Mutating a minibinder against a clostridial IMP dehydrogenase

The starting design is an 87-residue minibinder that lays its fourth helix across a largely hydrophobic surface of inosine-5'-monophosphate dehydrogenase from Clostridia, possibly just one domain of the enzyme. All structures and effects on binding described here are computed, not measured.

Target sequence: MILARDIMTTDVVVVHPEDPVGDVVKLFLEKGITCAVVVDQKGKLQGIVTDGDIMAAIRQRRPVYVDLFNSVFVLEDTSDLNAKIKTLTSRPVKEIMTRKVITANEEATIAEVAGLMTDHRIKQVPITSQDRLVGLVRRHDIVQAVARNTP

Starting binder sequence: DEYELSEKQQKAVELFNSIQQEVKENPEKSFKEILEEFLEKYSDDEDAKEILEKVIEVWDKNGGDDEPAKDFLFLAFLYFFIEEQNQ

Predicted starting complex, target first:
């Protein structure tokens, strides 16, 4: 029986609730990722932040949106674009993050974690031990674990 | 002046808008096909080249799904504005 702790990454990309959204964007670009876990200074899970959360926060800015590739984007008037982007990216991540995070215990089976991914239509599941973040399981990690155990 | 675009920022807006227009005009092309055309067109612009190559890599890593790659392009666009504001 393969457990979440057997396949999870423990070097999880994390951010903190007070980090500005702009720092999250830089981190996503530098690491080629679109998701990070939000933890407090003690490692306690506070939320998850995704590219979708950043997109949603952009849509909440007044008043103007340009639809691009199913995304909302502010390009109606480029004369104040710098100021709009600065205002947008200065917000702390806690204001835009998803707080109701679907997690699994480190003792969960990979079948249980895969079930959470399917049921909630998510690609990554933070792994916890007593509310502390201890790892992350991605869909890819499950696929690799199954493939390695197939003759 | 914070609402005056730098030369780099203007180029980023032009590139982003051009890609958007090409996607709209060519619904039959995959996003990768469009990005490869832009990569050749901008082969002498190292900043644009680097961005386009990273977006194509995201497209490839996600099994040819346009949506993660489009989201990543948008994040790269924001990065240009964030970096210019911090200089």
């Amino acid at each position: 029986m393969i457990l979440a702790r057997d396949i999870m990454t423990t070097d999880v990309v994390v951010v903190h609730p007070e980090d500005p959204v702009g720092d999250v964007v830089k981190l996503f670009l530098e690491k080629g990722i679109t998701c990070a876990v939000v933890v407090d200074q003690k490692g306690k899970l506070q939320g998850i932040v995704t590219d979708g959360d950043i997109m949603a926060a952009i849509r909440q800015r007044r008043p103007v949106y340009v639809d691009l590739f199913n995304s909302v984007f502010v390009l109606e008037d480029t004369s104040d674009l710098n100021a709009k982007i600065k205002t947008l990216t200065s917000r702390p991540v806690k204001e835009i993050m998803t707080r109701k995070v679907i997690t699994a215990n480190e003792e969960a089976t990979i079948a249980e974690v895969a079930g959470l991914m399917t049921d909630h239509r998510i690609k990554q599941v933070p792994i916890t031990s007593q509310d502390r973040l201890v790892g992350l399981v991605r869909r890819h990690d499950i696929v690799q674990a199954v493939a390695r155990n197939t003759p | 002046d914070e609402y005056e675009l730098s030369e780099k920022q203007q180029k980023a807006v032009e590139l982003f808008n051009s890609i958007q227009q090409e996607v709209k005009e060519n619904p039959e092309k995959s996003f990768k096909e469009i990005l490869e055309e832009f990569l050749e067109k901008y082969s002498d612009d190292e900043d644009a080249k680097e961005i386009l190559e990273k977006v194509i890599e995201v497209w490839d890593k996600n099994g040819g799904d346009d949506e993660p790659a489009k989201d990543f392009l948008f994040l790269a666009f924001l990065y240009f504005f964030i970096e210019e504001q911090n200089q």

From helix 4, binder F72, L75 and Y79 cover the target stretch from V25 to G32, F74 meets target M55 and I58, and L78 and F81 share target I85. Helix 1 lies against a target loop that includes L68 and F73, while several polar groups on the binder hydrogen-bond to target N82. Each design is made from the template, meaning the best design so far, and mutations always refer to the binder.

The first design combines L5M, Q20K and F74I, and it ranks lower than the template. The original Q20 hydrogen-bonds to the backbone of target D67, F74 rests on target M55 and I58, and L5 only grazes the surface. The mutant cannot be placed reliably, so the cause stays open.

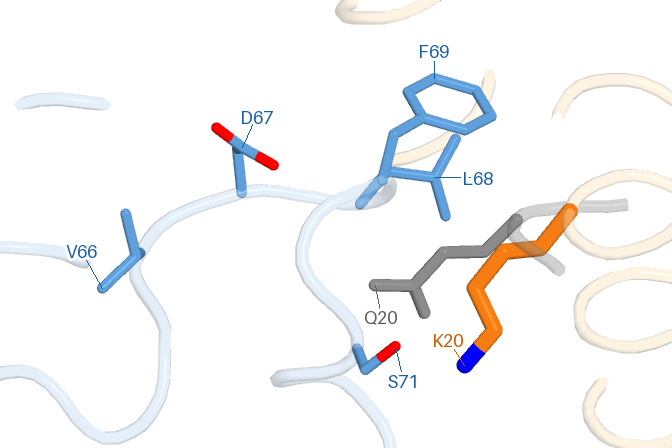
Q20K near target D67, L68 and F69, with the old side chain gray, the new one orange and target residues blue. Each close-up shows one of several predicted models, with close polar atoms joined by dashes; the description keeps to bonds found in a majority of the models.

With Q20F, Y79L and F81I, predicted affinity falls sharply. Phenylalanine cannot make the side-chain hydrogen bond of Q20, and the other mutations remove rings that lie against target K26, L29, L81 and I85. No dependable complex emerges to show which change matters.

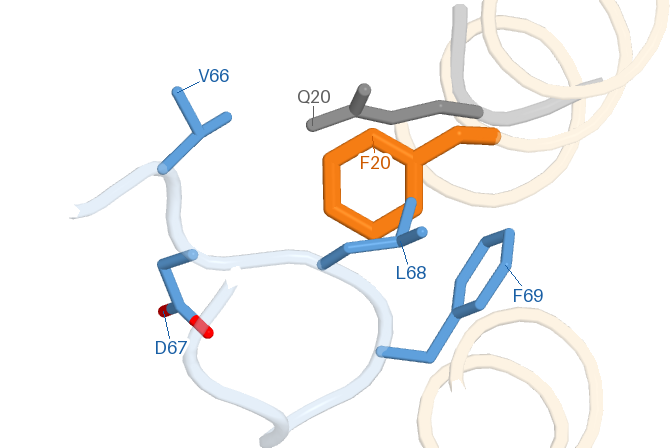
Q20F overlaid on the earlier pose, beside target D67, L68 and F69.

Q85M alone scores level with the template. The glutamine hydrogen-bonds to both the backbone and side chain of target N82, whereas methionine simply leans on it. Those bonds seem to be dispensable, or else offset by the new packing.

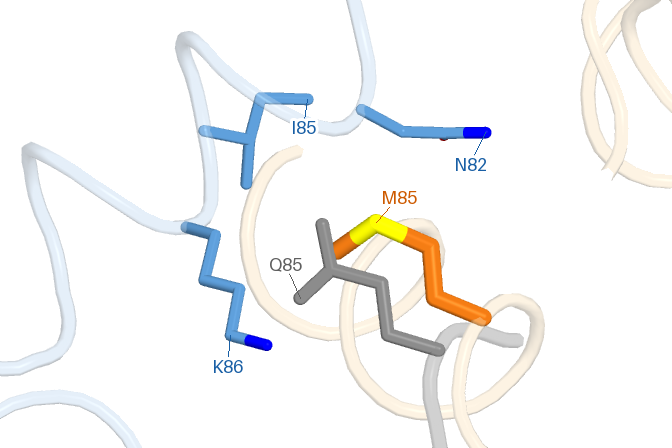
Q85M with target N82, I85 and K86.

Y3N, E57R and F80V together come out ahead in the prediction. Y3 only brushes target D80, and none of the new residues keeps a steady hold on the target, so direct contacts do not explain the gain. Elsewhere, binder Q20 and F74 pick up target L68 and binder A76 reaches target L29, while Q85 loses a hydrogen bond, which suggests a small change in seating. All three mutations enter the template.

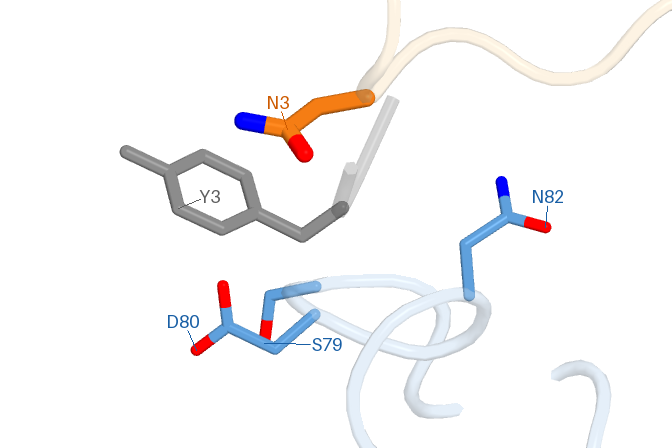
Y3N beside target S79, D80 and N82.

Next is L75I, and predicted affinity rises. Leucine touches target V25, F28, D51 and I54, while isoleucine keeps only F28 and D51. Around it, binder F72 gains target T34 and Q85 recovers its hydrogen bond to target N82, though contacts with target L29 and L88 are lost. Branching closer to the backbone may let the helix settle more favorably, even though the side chain itself touches less. I75 is carried forward.

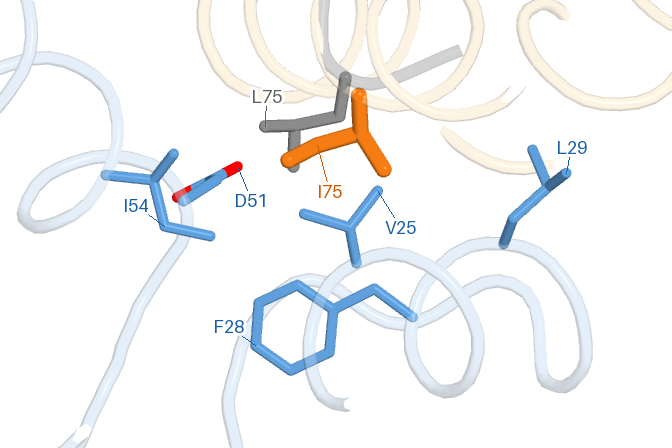
L75I among target V25, F28, L29, D51 and I54.

A design with K54Q, V58E and L78F scores far below the template. Beforehand, V58 sits against target G32, L78 lies between target V25 and I85, and K54 skims target L29. A charge at 58 or extra bulk at 78 could disturb that fit, but without a trustworthy pose both remain guesses.

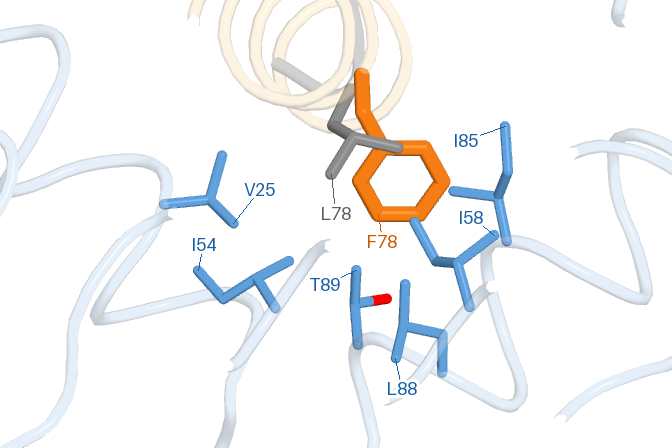
L78F superimposed on the earlier pose, with target V25, I54, I58 and I85.

F16L, F77W and I82Q are predicted to be tolerated as a set, with no real change in rank. Binder residues 16 and 77 both leave target L75, the leucine for target L68 and F69, the tryptophan for target F73, L81 and I85. Q82 gives up target T89 but hydrogen-bonds to the backbone of target G22. With binder I75 also losing target F28, the trades appear to cancel, and the template stays.

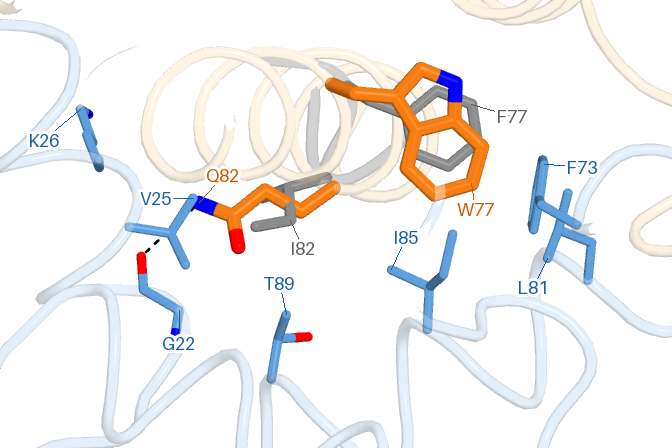
I82Q and F77W with target G22, V25, F73, L81 and I85.

L78A is predicted to be severely damaging. Leucine spans target V25 and I85, while alanine hardly reaches I85, and binder Q85 also drops a hydrogen bond to target N82. Since this is a lone mutation, the loss can be assigned to position 78. The likely reason is an unfilled hydrophobic space between two target helices.

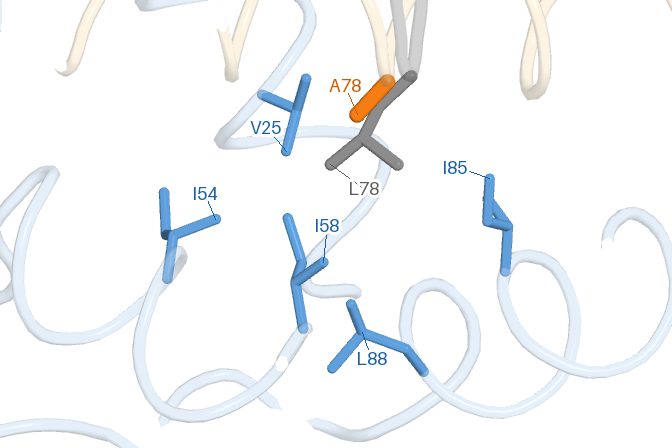
L78A facing target V25, I54, I58, I85 and L88.

Pairing P68N with D71F leaves predicted affinity about where it was. Position 68 stays marginal either way. F71 removes a negative charge near target D51 and spreads over target F28, T34, I54 and M55, while binder I75 loses target D51. The contacts do not explain why this broader coverage earns nothing, and neither mutation is kept.

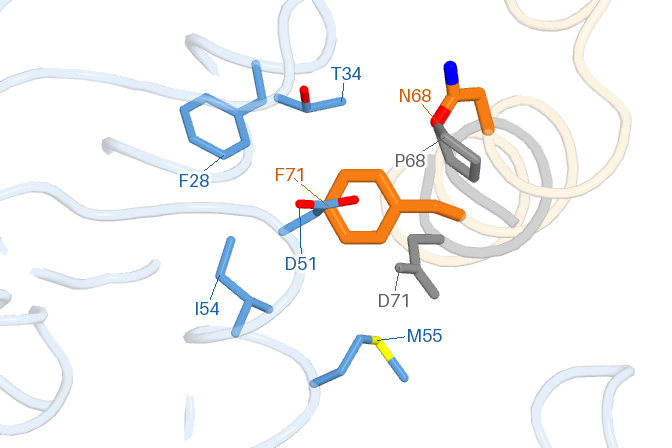
D71F and P68N near target F28, T34, D51 and M55.

Y79I with E83W comes out far behind in the prediction. In the template, Y79 lies over target K26 and L29, and E83 is just within reach of that lysine. Replacing an acid near a positive charge with a bulky ring could hurt, as could a beta-branched residue at 79, but the modelled placement is too uncertain to tell.

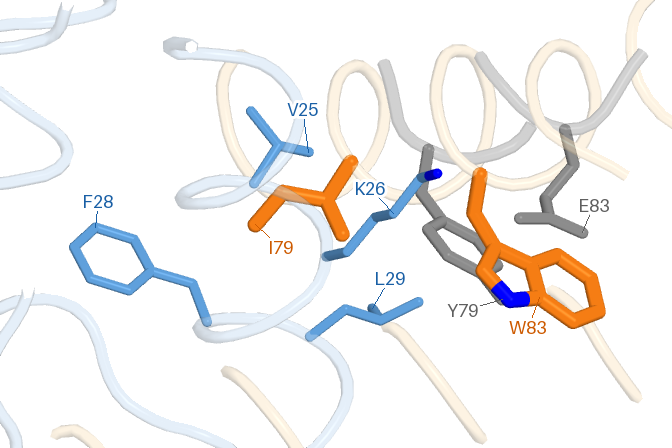
Y79I and E83W laid onto the earlier pose, by target V25, K26 and L29.

The combination of L78F, I82V and Q85E ranks lower. F78 keeps target V25 and I85 and adds target I54, I58, L88 and T89, while V82 trades target V25 for G22 and K26. E85 loses the hydrogen bonds to target N82, though methionine shed those earlier at no apparent cost. Crowding by the ring, the smaller residue at 82 or the new charge could each be responsible.

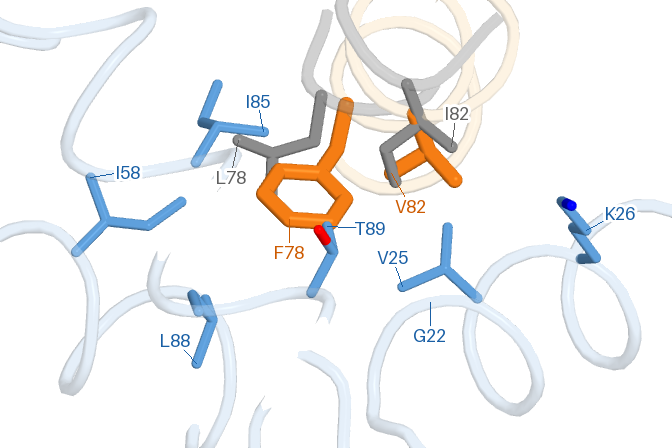
L78F and I82V among target G22, V25, K26, I85 and T89.

Predicted affinity falls steeply with V58S, A76R and E83I. Serine offers target G32 less nonpolar surface than valine does, arginine puts a long charged chain near target L29, and isoleucine removes the acid near target K26. No convincing binding mode is found, so these possibilities cannot be separated.

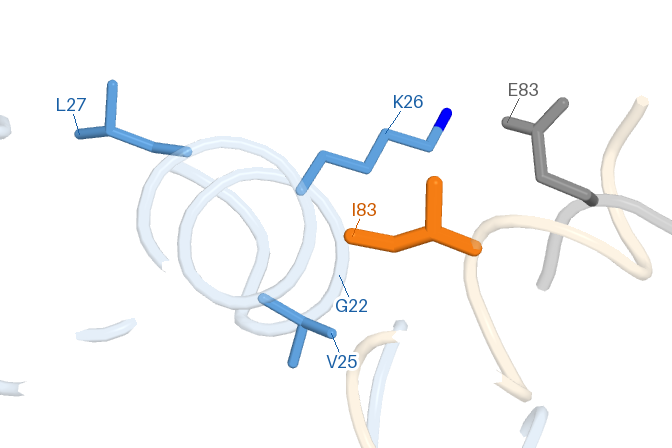
E83I placed on the earlier pose, next to target G22, V25 and K26.

A design carrying E4S, I19K and F81I ranks much lower. Positions 4 and 19 have little or no target contact before or after. The visible change is at 81, where phenylalanine covers target L81, N82 and I85 and isoleucine retains only I85. That makes the lost ring the leading suspect, although a lysine at 19 might also unsettle the binder's own fold.

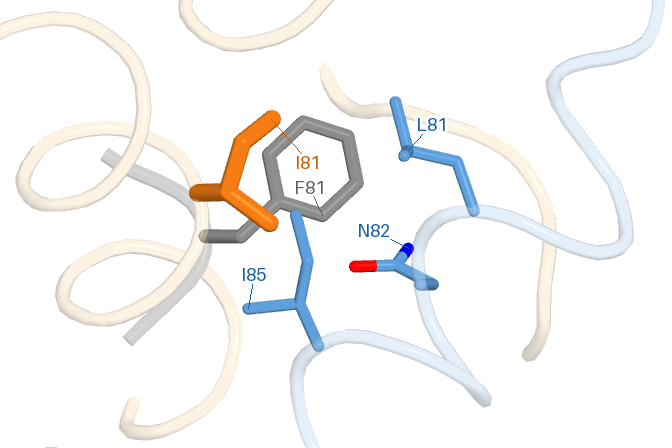
F81I against target L81, N82 and I85.

D71S on its own ranks alongside the template. Serine replaces a like-charge approach to target D51 with a hydrogen bond, which looks helpful on paper. Taken with the phenylalanine result, this suggests that the repulsion costs little overall. D71 remains.

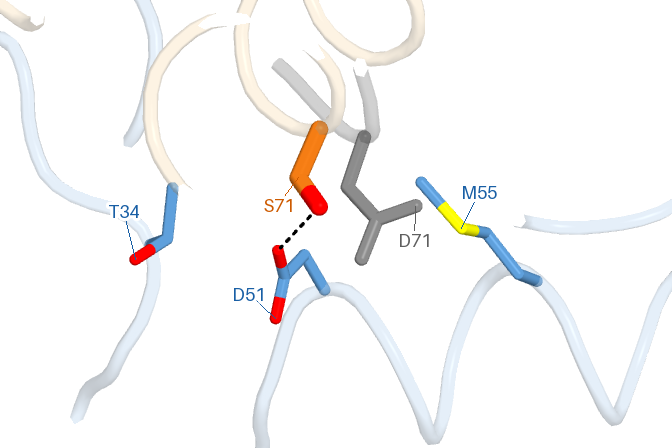
D71S with target T34, D51 and M55.

F74A is predicted to be tolerated, scoring about the same as the template. Alanine keeps target M55 and exchanges target I58 for L68, while binder I75 shifts from target F28 toward M55. Neighbors may be compensating for the missing ring, in contrast to the alanine at 78. The mutation is not adopted.

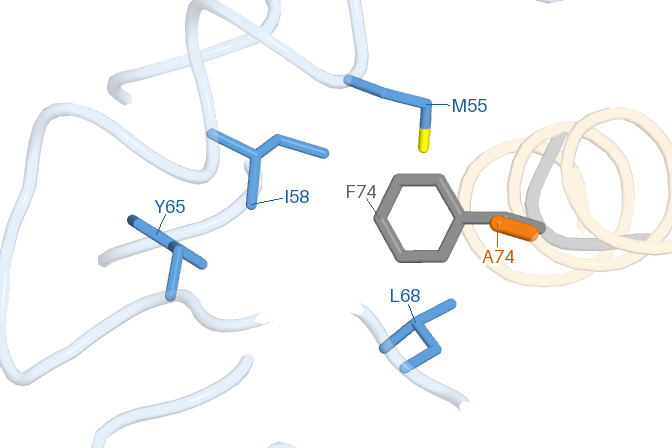
F74A near target M55, I58, Y65 and L68.

F31A plus L78Q scores far below the template. Glutamine brings a polar amide to the hydrophobic site between target V25 and I85, so a penalty would fit the L78A result. However, F31 has no steady target contact and may support the binder's core, and the mutant has no well-defined position on the target to settle the question.

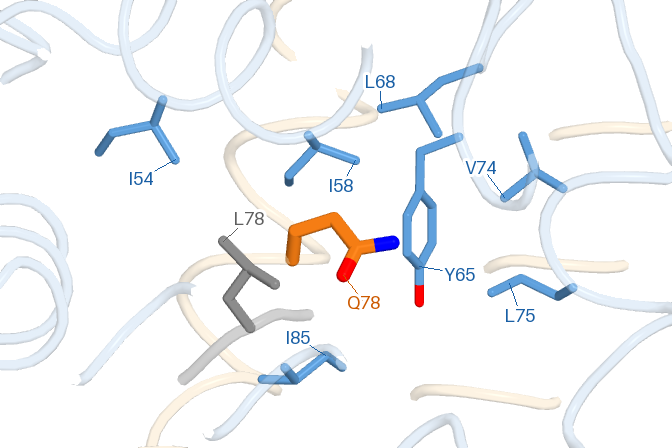
L78Q mapped onto the earlier pose, with target I54, I58 and I85.

Y79L with Q85M is predicted to be advantageous. L79 keeps target L29 and releases target K26, while M85 gives up the hydrogen bonds to target N82 and lies along target K86 and T89. Binder N3, L5 and D65 gain contacts with target A83, N82 and H140, respectively, as binder D71 and I82 lose target D51 and T89. Nonpolar side chains may suit this end of the helix, but Q85M was neutral on an earlier template and Y79L was part of a much lower-ranked design, so the credit belongs to the pair. Both are kept.

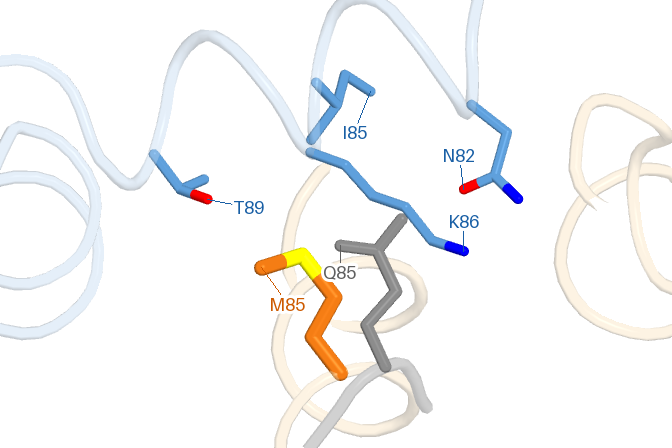
Q85M beside target N82, I85, K86 and T89.

That design is the best overall and ranks far higher than the start. It carries Y3N, E57R, L75I, Y79L, F80V and Q85M.

Final binder sequence: DENELSEKQQKAVELFNSIQQEVKENPEKSFKEILEEFLEKYSDDEDAKEILEKVIRVWDKNGGDDEPAKDFLFIAFLLVFIEEMNQ

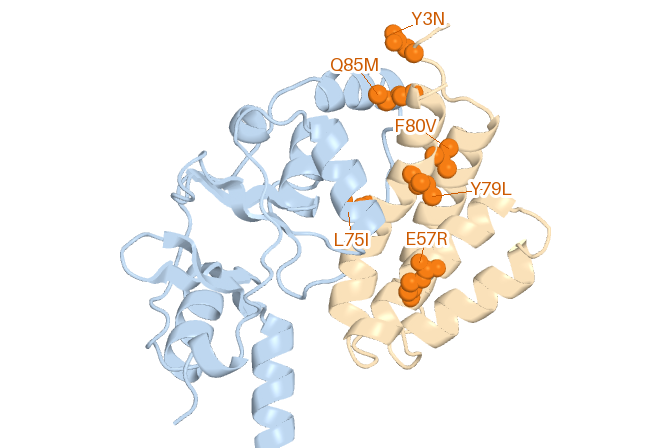
The final complex, with the target pale blue, the binder pale orange and side chains that differ from the start as orange spheres.

For this target, the predictions favor a helix with a well-fitted hydrophobic face. The clearest requirement is a medium-sized aliphatic residue at binder position 78, where leucine bridges target V25 and I85. Isoleucine is preferred to leucine at 75, against target F28, and an aromatic ring at 81 probably matters for covering target L81 and I85. Leucine at 79 and methionine at 85 are favored together. Binder F72 on target L29 and the following loop, hydrogen bonds from helix 1, and salt bridges from binder E67 to target K123 and R139 complete the modelled interface, though their individual value is untested.

Positions 71 and 74 are more forgiving, with 71 accepting serine or phenylalanine and 74 accepting alanine. The predictions argue most directly against shrinking L78. On the weaker evidence of combined mutations, they also discourage a polar or aromatic residue there, removing the ring at 81, making V58 polar, and replacing E83 with a hydrophobic residue. They favor side chains that match the shape of their site, and touching more of the target does not by itself raise predicted affinity.